# Mutating a Two-Helix Contact Surface: A Minibinder for Lin1299

The target is the Lin1299 protein.

Target sequence: MTSKQKEFIDQLLLEKEWELTNDLQSYNDGEVTQEVAANIIEYLISCDDTANAAAIRVEMMNRMTDRQKNFITELLSEKIWKTTSEIEIFLSSNNTEVDKYTASVIIEYLLSCKNKYNLAI

Starting design, a 68-residue minibinder: SAARRRRLRAERRALQRRFVRLYLQRARLRRGEDEGSPLTEEEIARAIRAVLRRMRDVFFALKAAERQ

This is the structural model for those sequences.
């Protein structure tokens, strides 16, 4: 199962009215193959939306991208910065707590910071 | 048991409502419309993620209980 398949299944499980299939039980118990994950996705897409589906979909679409994460990581290594509450959340091991808005706040702040000097270059 | 299923359904509904409330509250704070909020935007973001994680656990627990 790819990380993209896992993220999409987790999103669909919150958006959809579904029944506990054997494949979903296996998914909840551990990792499944890419083929089984694709079958789960096809099943969940066929299910009806919950009342909250639109809001959950927007919330999941607004999660920080890998590009933003990598850029923040690079900027943290290159800049002289002070810890903010946004940076503290980013530095926790849980990337799902940072959305695109918060990532943009961090990037904008870090771009305004002075670069470190490295005389050992 | 029927009692366990009833409690899990009630928890599912409560979590769904709490998510919408937090989602809307964050939107108001970002627009500058929620003076005097007891929670900061970062606290609301953490609360949203915790609710979504709990919803997944409750959804699976409910469906497992319904299979019994």

Everything below, structures and outcomes alike, is an in silico prediction resting on a model's score for the interface; nothing was measured.

## 1. Phe19→Lys + Arg53→Thr

The first design carried two mutations, Phe19→Lys on the binder's helix 1 and Arg53→Thr on its helix 2. Predicted binding was far weaker than that of the starting design, which remained the parent, the design on which the next mutations are made. In the parent, Phe19 lay against the target's Ala55, Ile56 and Glu59, while Arg53 had no lasting contact. The new pose was too uncertain to read. Lys19 probably did much of the harm, since it puts a charge where an aromatic ring had met largely nonpolar neighbors, but the pair was not separated.

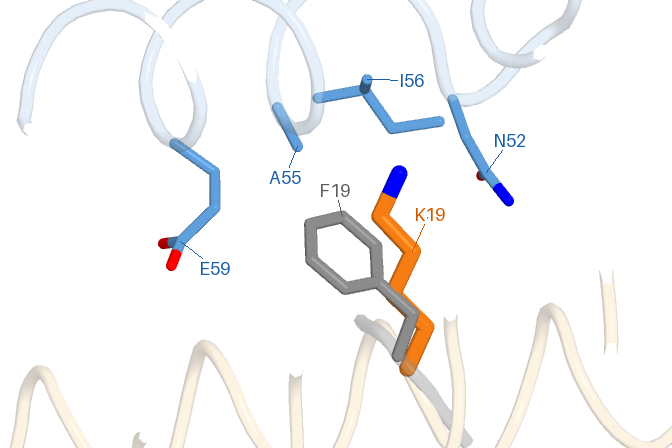
Phe19→Lys, modelled onto the earlier design's pose, with the old side chain in gray, the new one in orange and the target's Asn52, Ala55, Ile56 and Glu59 in blue. Throughout, dashed lines are the polar contacts of just the one model drawn; the text goes by what most predictions agree on, which may be fewer bonds.

## 2. Met55→Leu

This design changed one residue on helix 2, Met55→Leu. The calculation gave it a large predicted loss, and the parent was kept. Met55 had rested on the target's Leu14; where Leu55 would sit could not be modelled reliably. Both side chains are nonpolar, so polarity cannot account for the result. Leucine's branched, less flexible shape may suit the site less well.

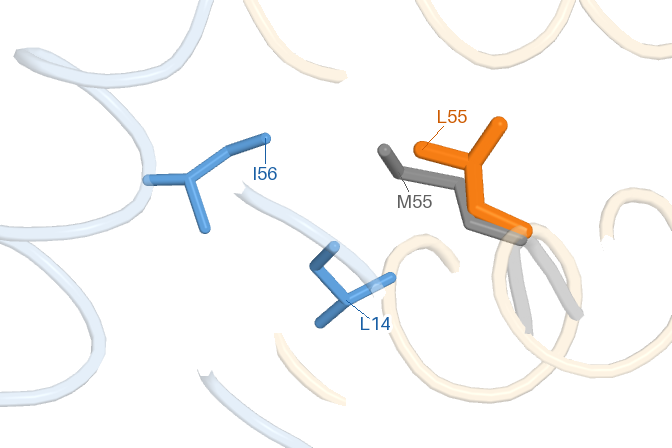
Met55→Leu, shown with the target's Leu14 and Ile56.

## 3. Arg56→His

Here helix 2 received Arg56→His. The design ranked worse than the parent, which stayed in place. Arg56 had formed a salt bridge with the target's Asp10, despite sitting near the like-charged Lys6. No trustworthy pose emerged for His56. Histidine is shorter and often uncharged, so a weakened pairing with Asp10 is a reasonable inference.

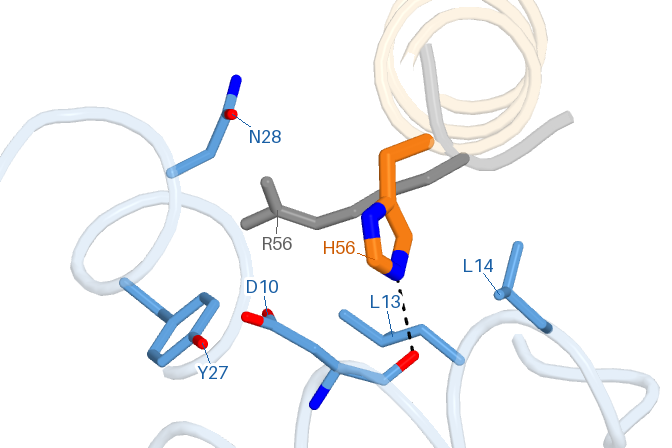
Arg56→His, shown with the target's Asp10, Leu13, Leu14, Tyr27 and Asn28.

## 4. Met55→Phe

Position 55 was tested again, this time with Met55→Phe. It was strongly disfavored by the calculation, and the parent did not change. The original Met55 contact was with the target's Leu14, and the placement of Phe55 remained unclear. Phenylalanine is also nonpolar, but bulkier and more rigid. Together with the leucine result, this suggests that the side chain's shape matters here as well as its greasiness.

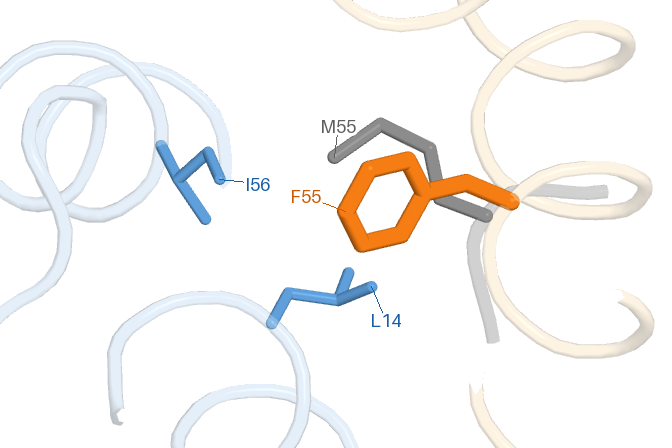
Met55→Phe, modelled onto the earlier design's pose, with the target's Leu14 and Ile56.

## 5. Leu52→Tyr

One turn before Met55 on helix 2, the mutation was Leu52→Tyr. Predicted binding was weaker, so the parent was retained. Leu52 had also packed against the target's Leu14. The model did not settle on a position for Tyr52, but a large ring bearing a polar hydroxyl may be harder to accommodate beside that leucine.

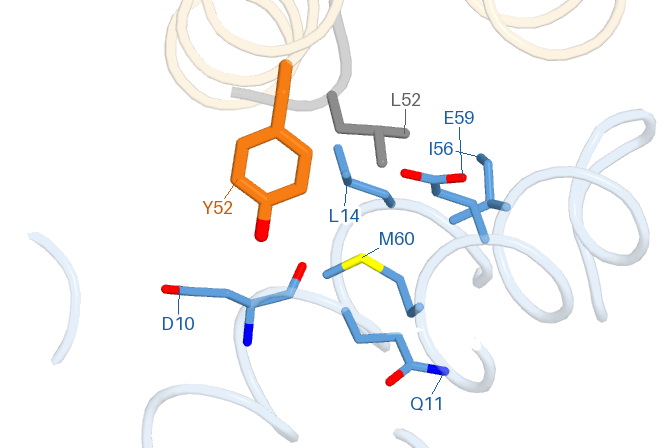
Leu52→Tyr, shown with the target's Asp10, Gln11, Leu14, Ile56, Glu59 and Met60.

## 6. Arg30→Phe + Glu42→Tyr + Phe60→Ile

Three mutations were combined: Arg30→Phe on helix 1, and Glu42→Tyr and Phe60→Ile on helix 2. The result was a large predicted loss, leaving the parent as it was. Arg30 had paired with the target's Asp99 and lain against Tyr101; Glu42 had touched Ser85 and Ile89; Phe60 had met Leu13, Trp18, Leu20, Leu24 and Asn28. The new contacts could not be resolved. Losing Arg30's positive charge and Phe60's ring are both plausible causes, though the blame cannot be divided.

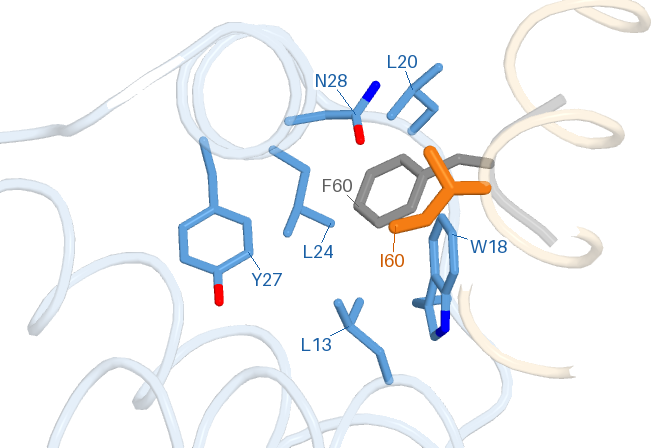
Phe60→Ile, shown with the target's Leu13, Trp18, Leu20, Leu24, Tyr27 and Asn28.

## 7. Arg49→Ser + Arg53→Lys + Phe59→Leu

All three mutations in this design fell on helix 2: Arg49→Ser, Arg53→Lys and Phe59→Leu. It ranked far worse, and the parent held its place. Arg49 had packed along the target's Glu97, Phe59 had touched Leu14 and Trp18, and Arg53 had made no steady contact. With no dependable pose for the variant, the contacts cannot show which change mattered. Serine's lack of charge beside Glu97 is one possible factor.

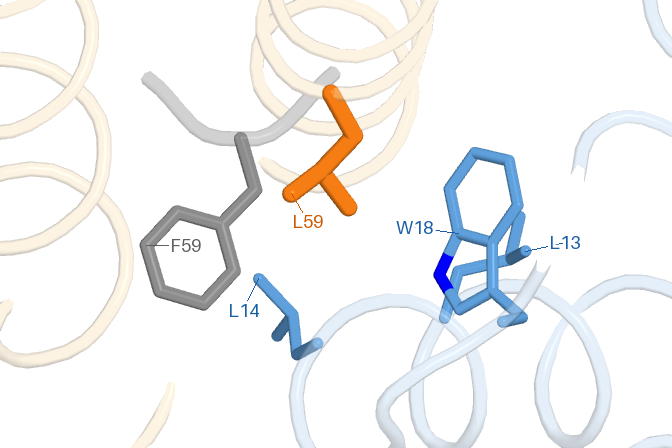
Phe59→Leu, shown with the target's Leu13, Leu14 and Trp18.

## 8. Arg56→Tyr + Lys63→Leu

Two helix 2 residues changed together, Arg56→Tyr and Lys63→Leu. The calculation strongly disfavored the pair, so the parent went forward unaltered. Arg56 had bridged to the target's Asp10, and Lys63 had hydrogen-bonded to the backbone of Trp18 while packing on that residue. The variant's own contacts were uncertain. Both mutations remove a positive charge, and leucine's side chain cannot hydrogen-bond, which may explain the loss.

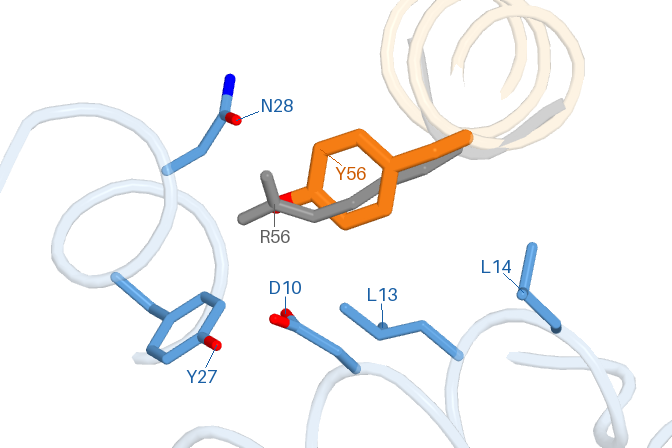
Arg56→Tyr, modelled onto the earlier design's pose, with the target's Asp10, Leu13, Leu14, Tyr27 and Asn28.

## 9. Glu41→Ala + Ala45→Ser

This pair lay near the start of helix 2: Glu41→Ala and Ala45→Ser. The design ranked better and became the new parent. Glu41 had only grazed the target's Tyr101, and Ala45 had only grazed Glu97; afterward neither position made a steady contact. The contacts therefore do not explain the predicted gain. Removing a negative charge near a target stretch that contains Glu97 and Asp99 may have helped.

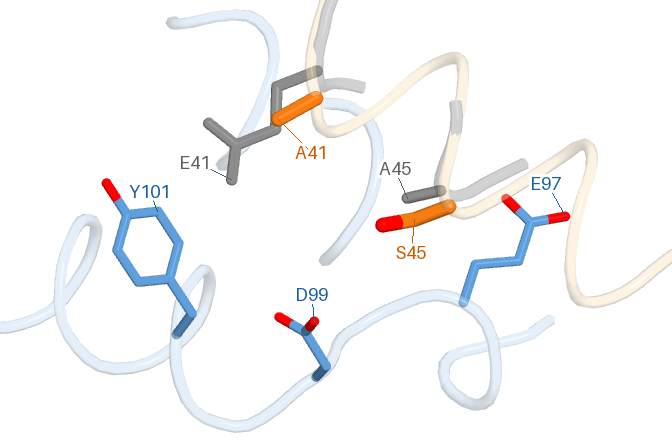
Glu41→Ala and Ala45→Ser, shown with the target's Glu97, Asp99 and Tyr101.

## 10. Arg49→Lys + Leu52→Lys

Starting from the new parent, helix 2 took Arg49→Lys and Leu52→Lys. Predicted binding became far weaker, and the parent stayed. Arg49 had hydrogen-bonded to the backbone of the target's Thr96 and packed on Thr96 and Glu97, while Leu52 had covered Leu14. The replacements had no clear pose. Since Arg49→Lys preserves the charge, the likelier problem is a charged Lys52 facing nonpolar Leu14, though the two were not tested apart.

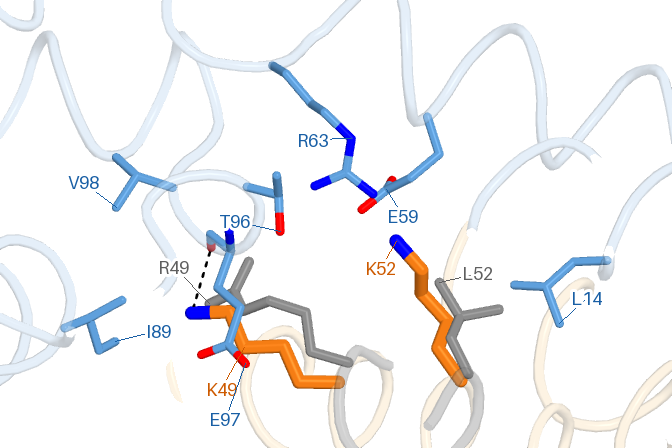
Leu52→Lys and Arg49→Lys, shown with the target's Leu14, Glu59, Arg63, Ile89, Thr96, Glu97 and Val98.

## 11. Arg30→Leu + Arg56→Asn + Arg67→Met

This design replaced three arginines: Arg30→Leu on helix 1, with Arg56→Asn and Arg67→Met on helix 2. It showed a large predicted loss, and the parent was not replaced. Arg30 had paired with the target's Asp99 and packed on Tyr101, Arg56 had paired with Asp10, and Arg67 had rested on Leu20. The variant's contacts were unresolved. Three positive charges disappeared, two of them from salt bridges, a likely though undivided cause.

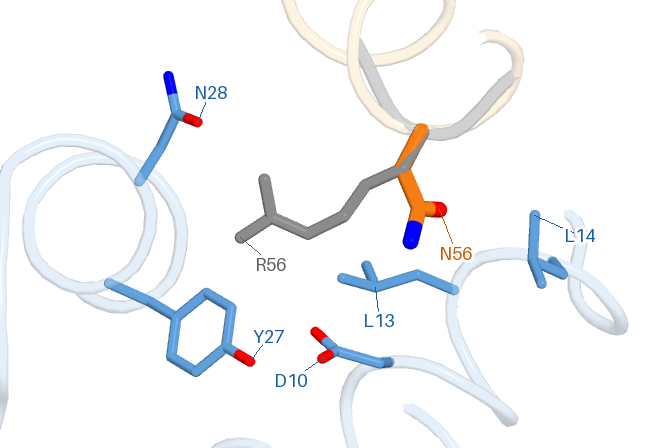
Arg56→Asn, shown with the target's Asp10, Leu13, Leu14, Tyr27 and Asn28.

## 12. Glu42→Ala + Leu52→Met

Helix 2 was changed at two places, Glu42→Ala and Leu52→Met. The calculation favored the design, which became the parent. Residue 42 moved from packing on the target's Ile89 to packing on Glu86. Met52 kept Leu14 and added Ile56, Glu59 and Met60, even as Phe19 lost Glu59 and Met55 lost Leu14. Methionine's long, flexible, nonpolar side chain plausibly accounts for the wider contact, but the gain belongs to the pair.

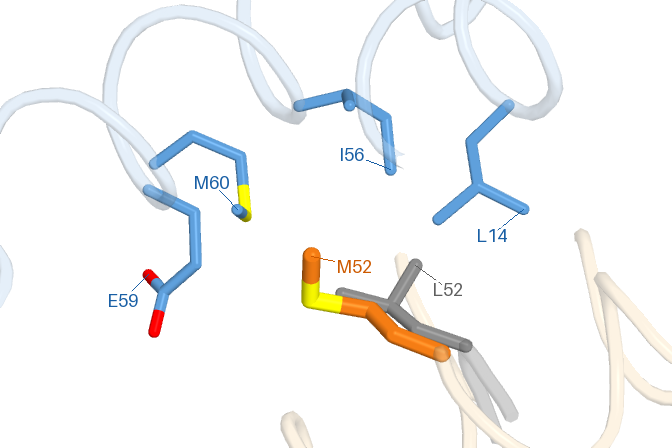
Leu52→Met, shown with the target's Leu14, Ile56, Glu59 and Met60.

## 13. Gln16→Asn

A single mutation on helix 1 followed, Gln16→Asn. It brought a predicted gain, and the design was carried forward as the parent. Gln16 had only brushed the target's Asn52, whereas Asn16 formed a hydrogen bond with it. Both side chains end in an amide, so the shorter one may simply be better placed for that bond.

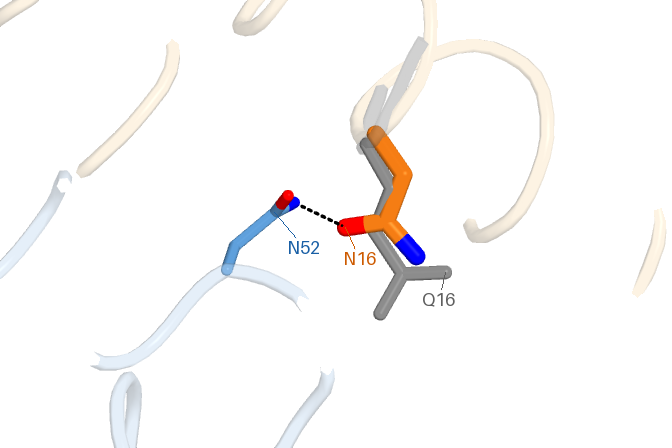
Gln16→Asn, shown with the target's Asn52.

## 14. Arg46→Pro + Arg49→Phe + Phe59→Leu

Three helix 2 mutations came together: Arg46→Pro, Arg49→Phe and Phe59→Leu. The design ranked better than its parent and took its place. Pro46 kept the target's Ile89 and added Glu97. Phe49 gave up Arg49's salt bridge with Glu59 and its hydrogen bonds to the backbones of Glu59 and Thr96, but still packed on Arg63 and Glu97. Leu59 exchanged Leu14 for Trp18, while Met55 regained Leu14. Improved nonpolar packing may have outweighed the lost polar contacts; no single mutation can be credited.

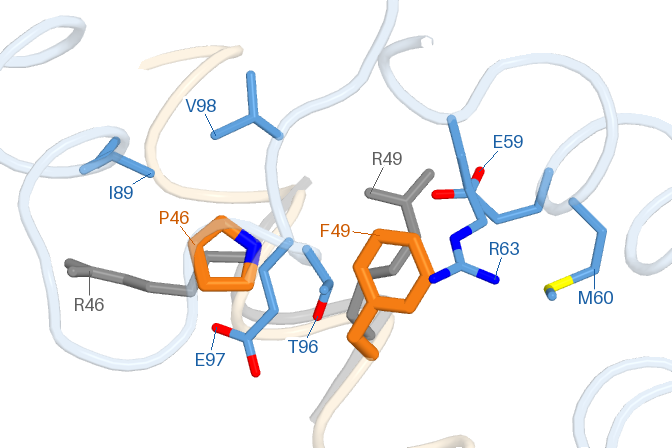
Arg49→Phe and Arg46→Pro, shown with the target's Glu59, Met60, Arg63, Ile89, Thr96, Glu97 and Val98.

## 15. Phe19→Leu + Glu43→Gln + Ser45→Ala

This design joined Phe19→Leu on helix 1 to Glu43→Gln and Ser45→Ala on helix 2. It ranked worse, and the parent remained. Phe19 had packed on the target's Ala55 and Ile56; Leu19 held no steady contact. Gln43 only skimmed Ile89, while Ala45 packed on Asp99 and Tyr23 picked up Glu59. The smaller, non-aromatic Leu19 probably filled its site less well, although the other two mutations may have contributed.

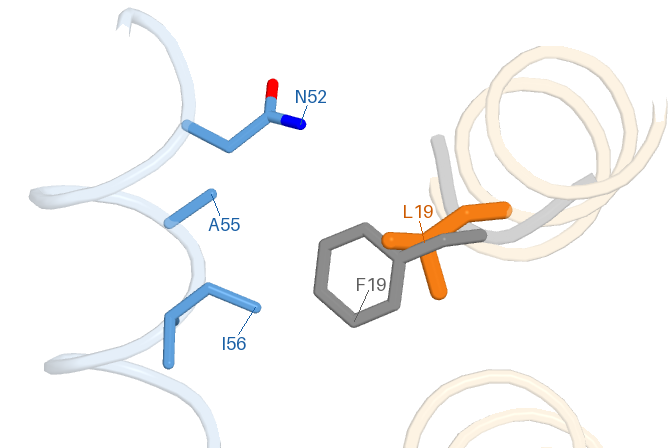
Phe19→Leu, shown with the target's Asn52, Ala55 and Ile56.

## 16. Phe60→Trp + Lys63→Thr

Two neighbors on helix 2 were altered, Phe60→Trp and Lys63→Thr. Predicted binding fell sharply, so the parent was kept. Trp60 retained the target's Leu13 and Asn28 and gained Tyr27, but lost Trp18, Leu20 and Leu24. Thr63 still touched Leu20 but lost its contact with Trp18 and the hydrogen bond to that residue's backbone. Tryptophan's greater bulk may not fit where phenylalanine did, though Lys63→Thr could share responsibility.

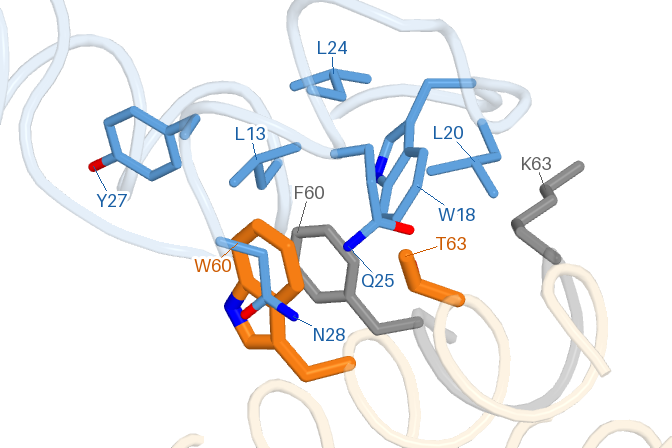
Phe60→Trp and Lys63→Thr, shown with the target's Leu13, Trp18, Leu20, Leu24, Gln25, Tyr27 and Asn28.

## 17. Ala42→Val + Phe60→Leu

The next pair, also on helix 2, was Ala42→Val and Phe60→Leu. The calculation returned a large predicted loss, and the parent stood. Val42 actually touched more of the target, adding Ser85 and Ile89 to Glu86. Leu60, however, kept Leu13, Trp18 and Asn28 but lost Leu20 and Leu24. A smaller side chain without a ring probably covers this nonpolar patch less fully, but the mutations were not isolated.

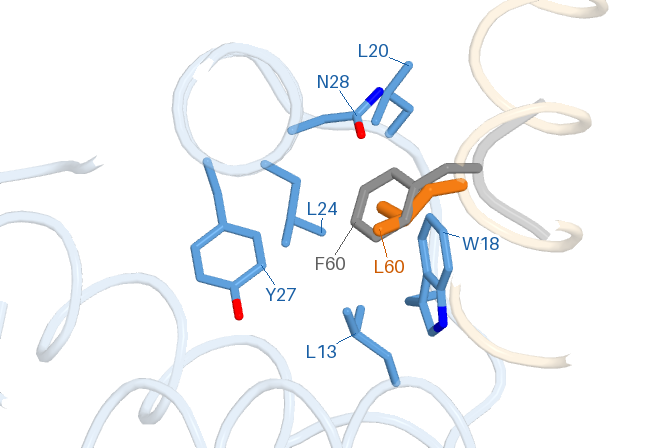
Phe60→Leu, shown with the target's Leu13, Trp18, Leu20, Leu24, Tyr27 and Asn28.

## 18. Ser45→Gly + Pro46→Lys

The last design paired Ser45→Gly with Pro46→Lys on helix 2. It ranked level with the parent, which was not replaced. Lys46 packed on the target's Ile89 and Glu97 just as Pro46 had, and residue 45 made only glancing contact before and after. Such similar contacts fit the unchanged prediction.

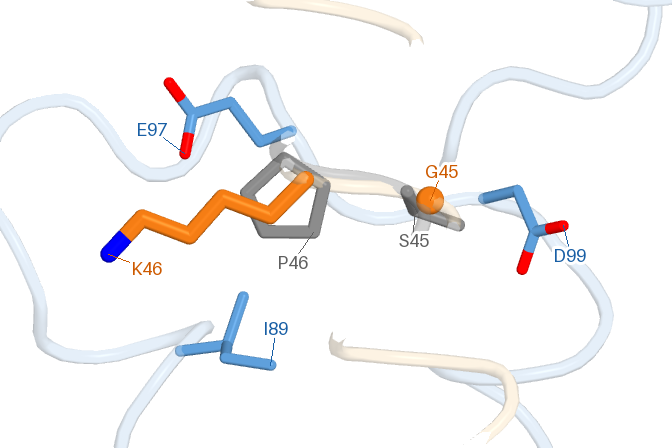
Pro46→Lys and Ser45→Gly, shown with the target's Ile89, Glu97 and Asp99.

## The final design and what this target wants

The overall best was the design from trial 14, whose predicted binding was far stronger than the starting design's.

Final design: SAARRRRLRAERRALNRRFVRLYLQRARLRRGEDEGSPLTAAEISPAIFAVMRRMRDVLFALKAAERQ

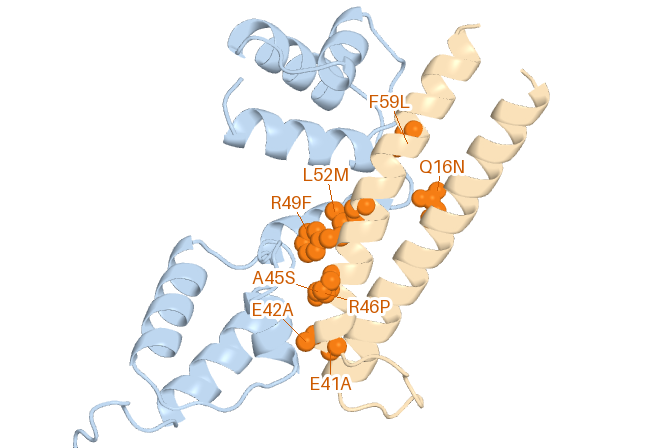
The whole final complex, with the target in pale blue, the binder in pale orange and the side chains that differ from the start as orange spheres.

The predictions favor a nonpolar core with charged and polar contacts around it. Phe60 sits in the target's patch of Leu13, Trp18, Leu20 and Leu24; isoleucine, leucine and tryptophan all accompanied large losses there, though always alongside other mutations. Phe19 suits Ala55 and Ile56, and both replacements tried, again in company, did worse. Near Leu14, position 55 favors methionine over leucine or phenylalanine, each tested alone. At position 52, methionine appeared in a favored pair, tyrosine alone was disfavored, and lysine came with a large loss.

Around this core, Arg56 should stay near Asp10: histidine alone was worse, and tyrosine and asparagine fell in losing combinations. Keeping Arg30 for Asp99 and Lys63 for the backbone of Trp18 is also the safer choice, on less isolated evidence. Asn16, tested alone, is favored opposite Asn52.

Some positions depend on context. Leu59 appeared in both a losing and a winning combination, and Phe49 succeeded only as part of a trio. At position 42, alanine came with a gain, tyrosine and valine with losses. What to avoid most is placing charge against the nonpolar core, trimming its aromatic rings, or removing the arginines that face target acids without a compensating contact.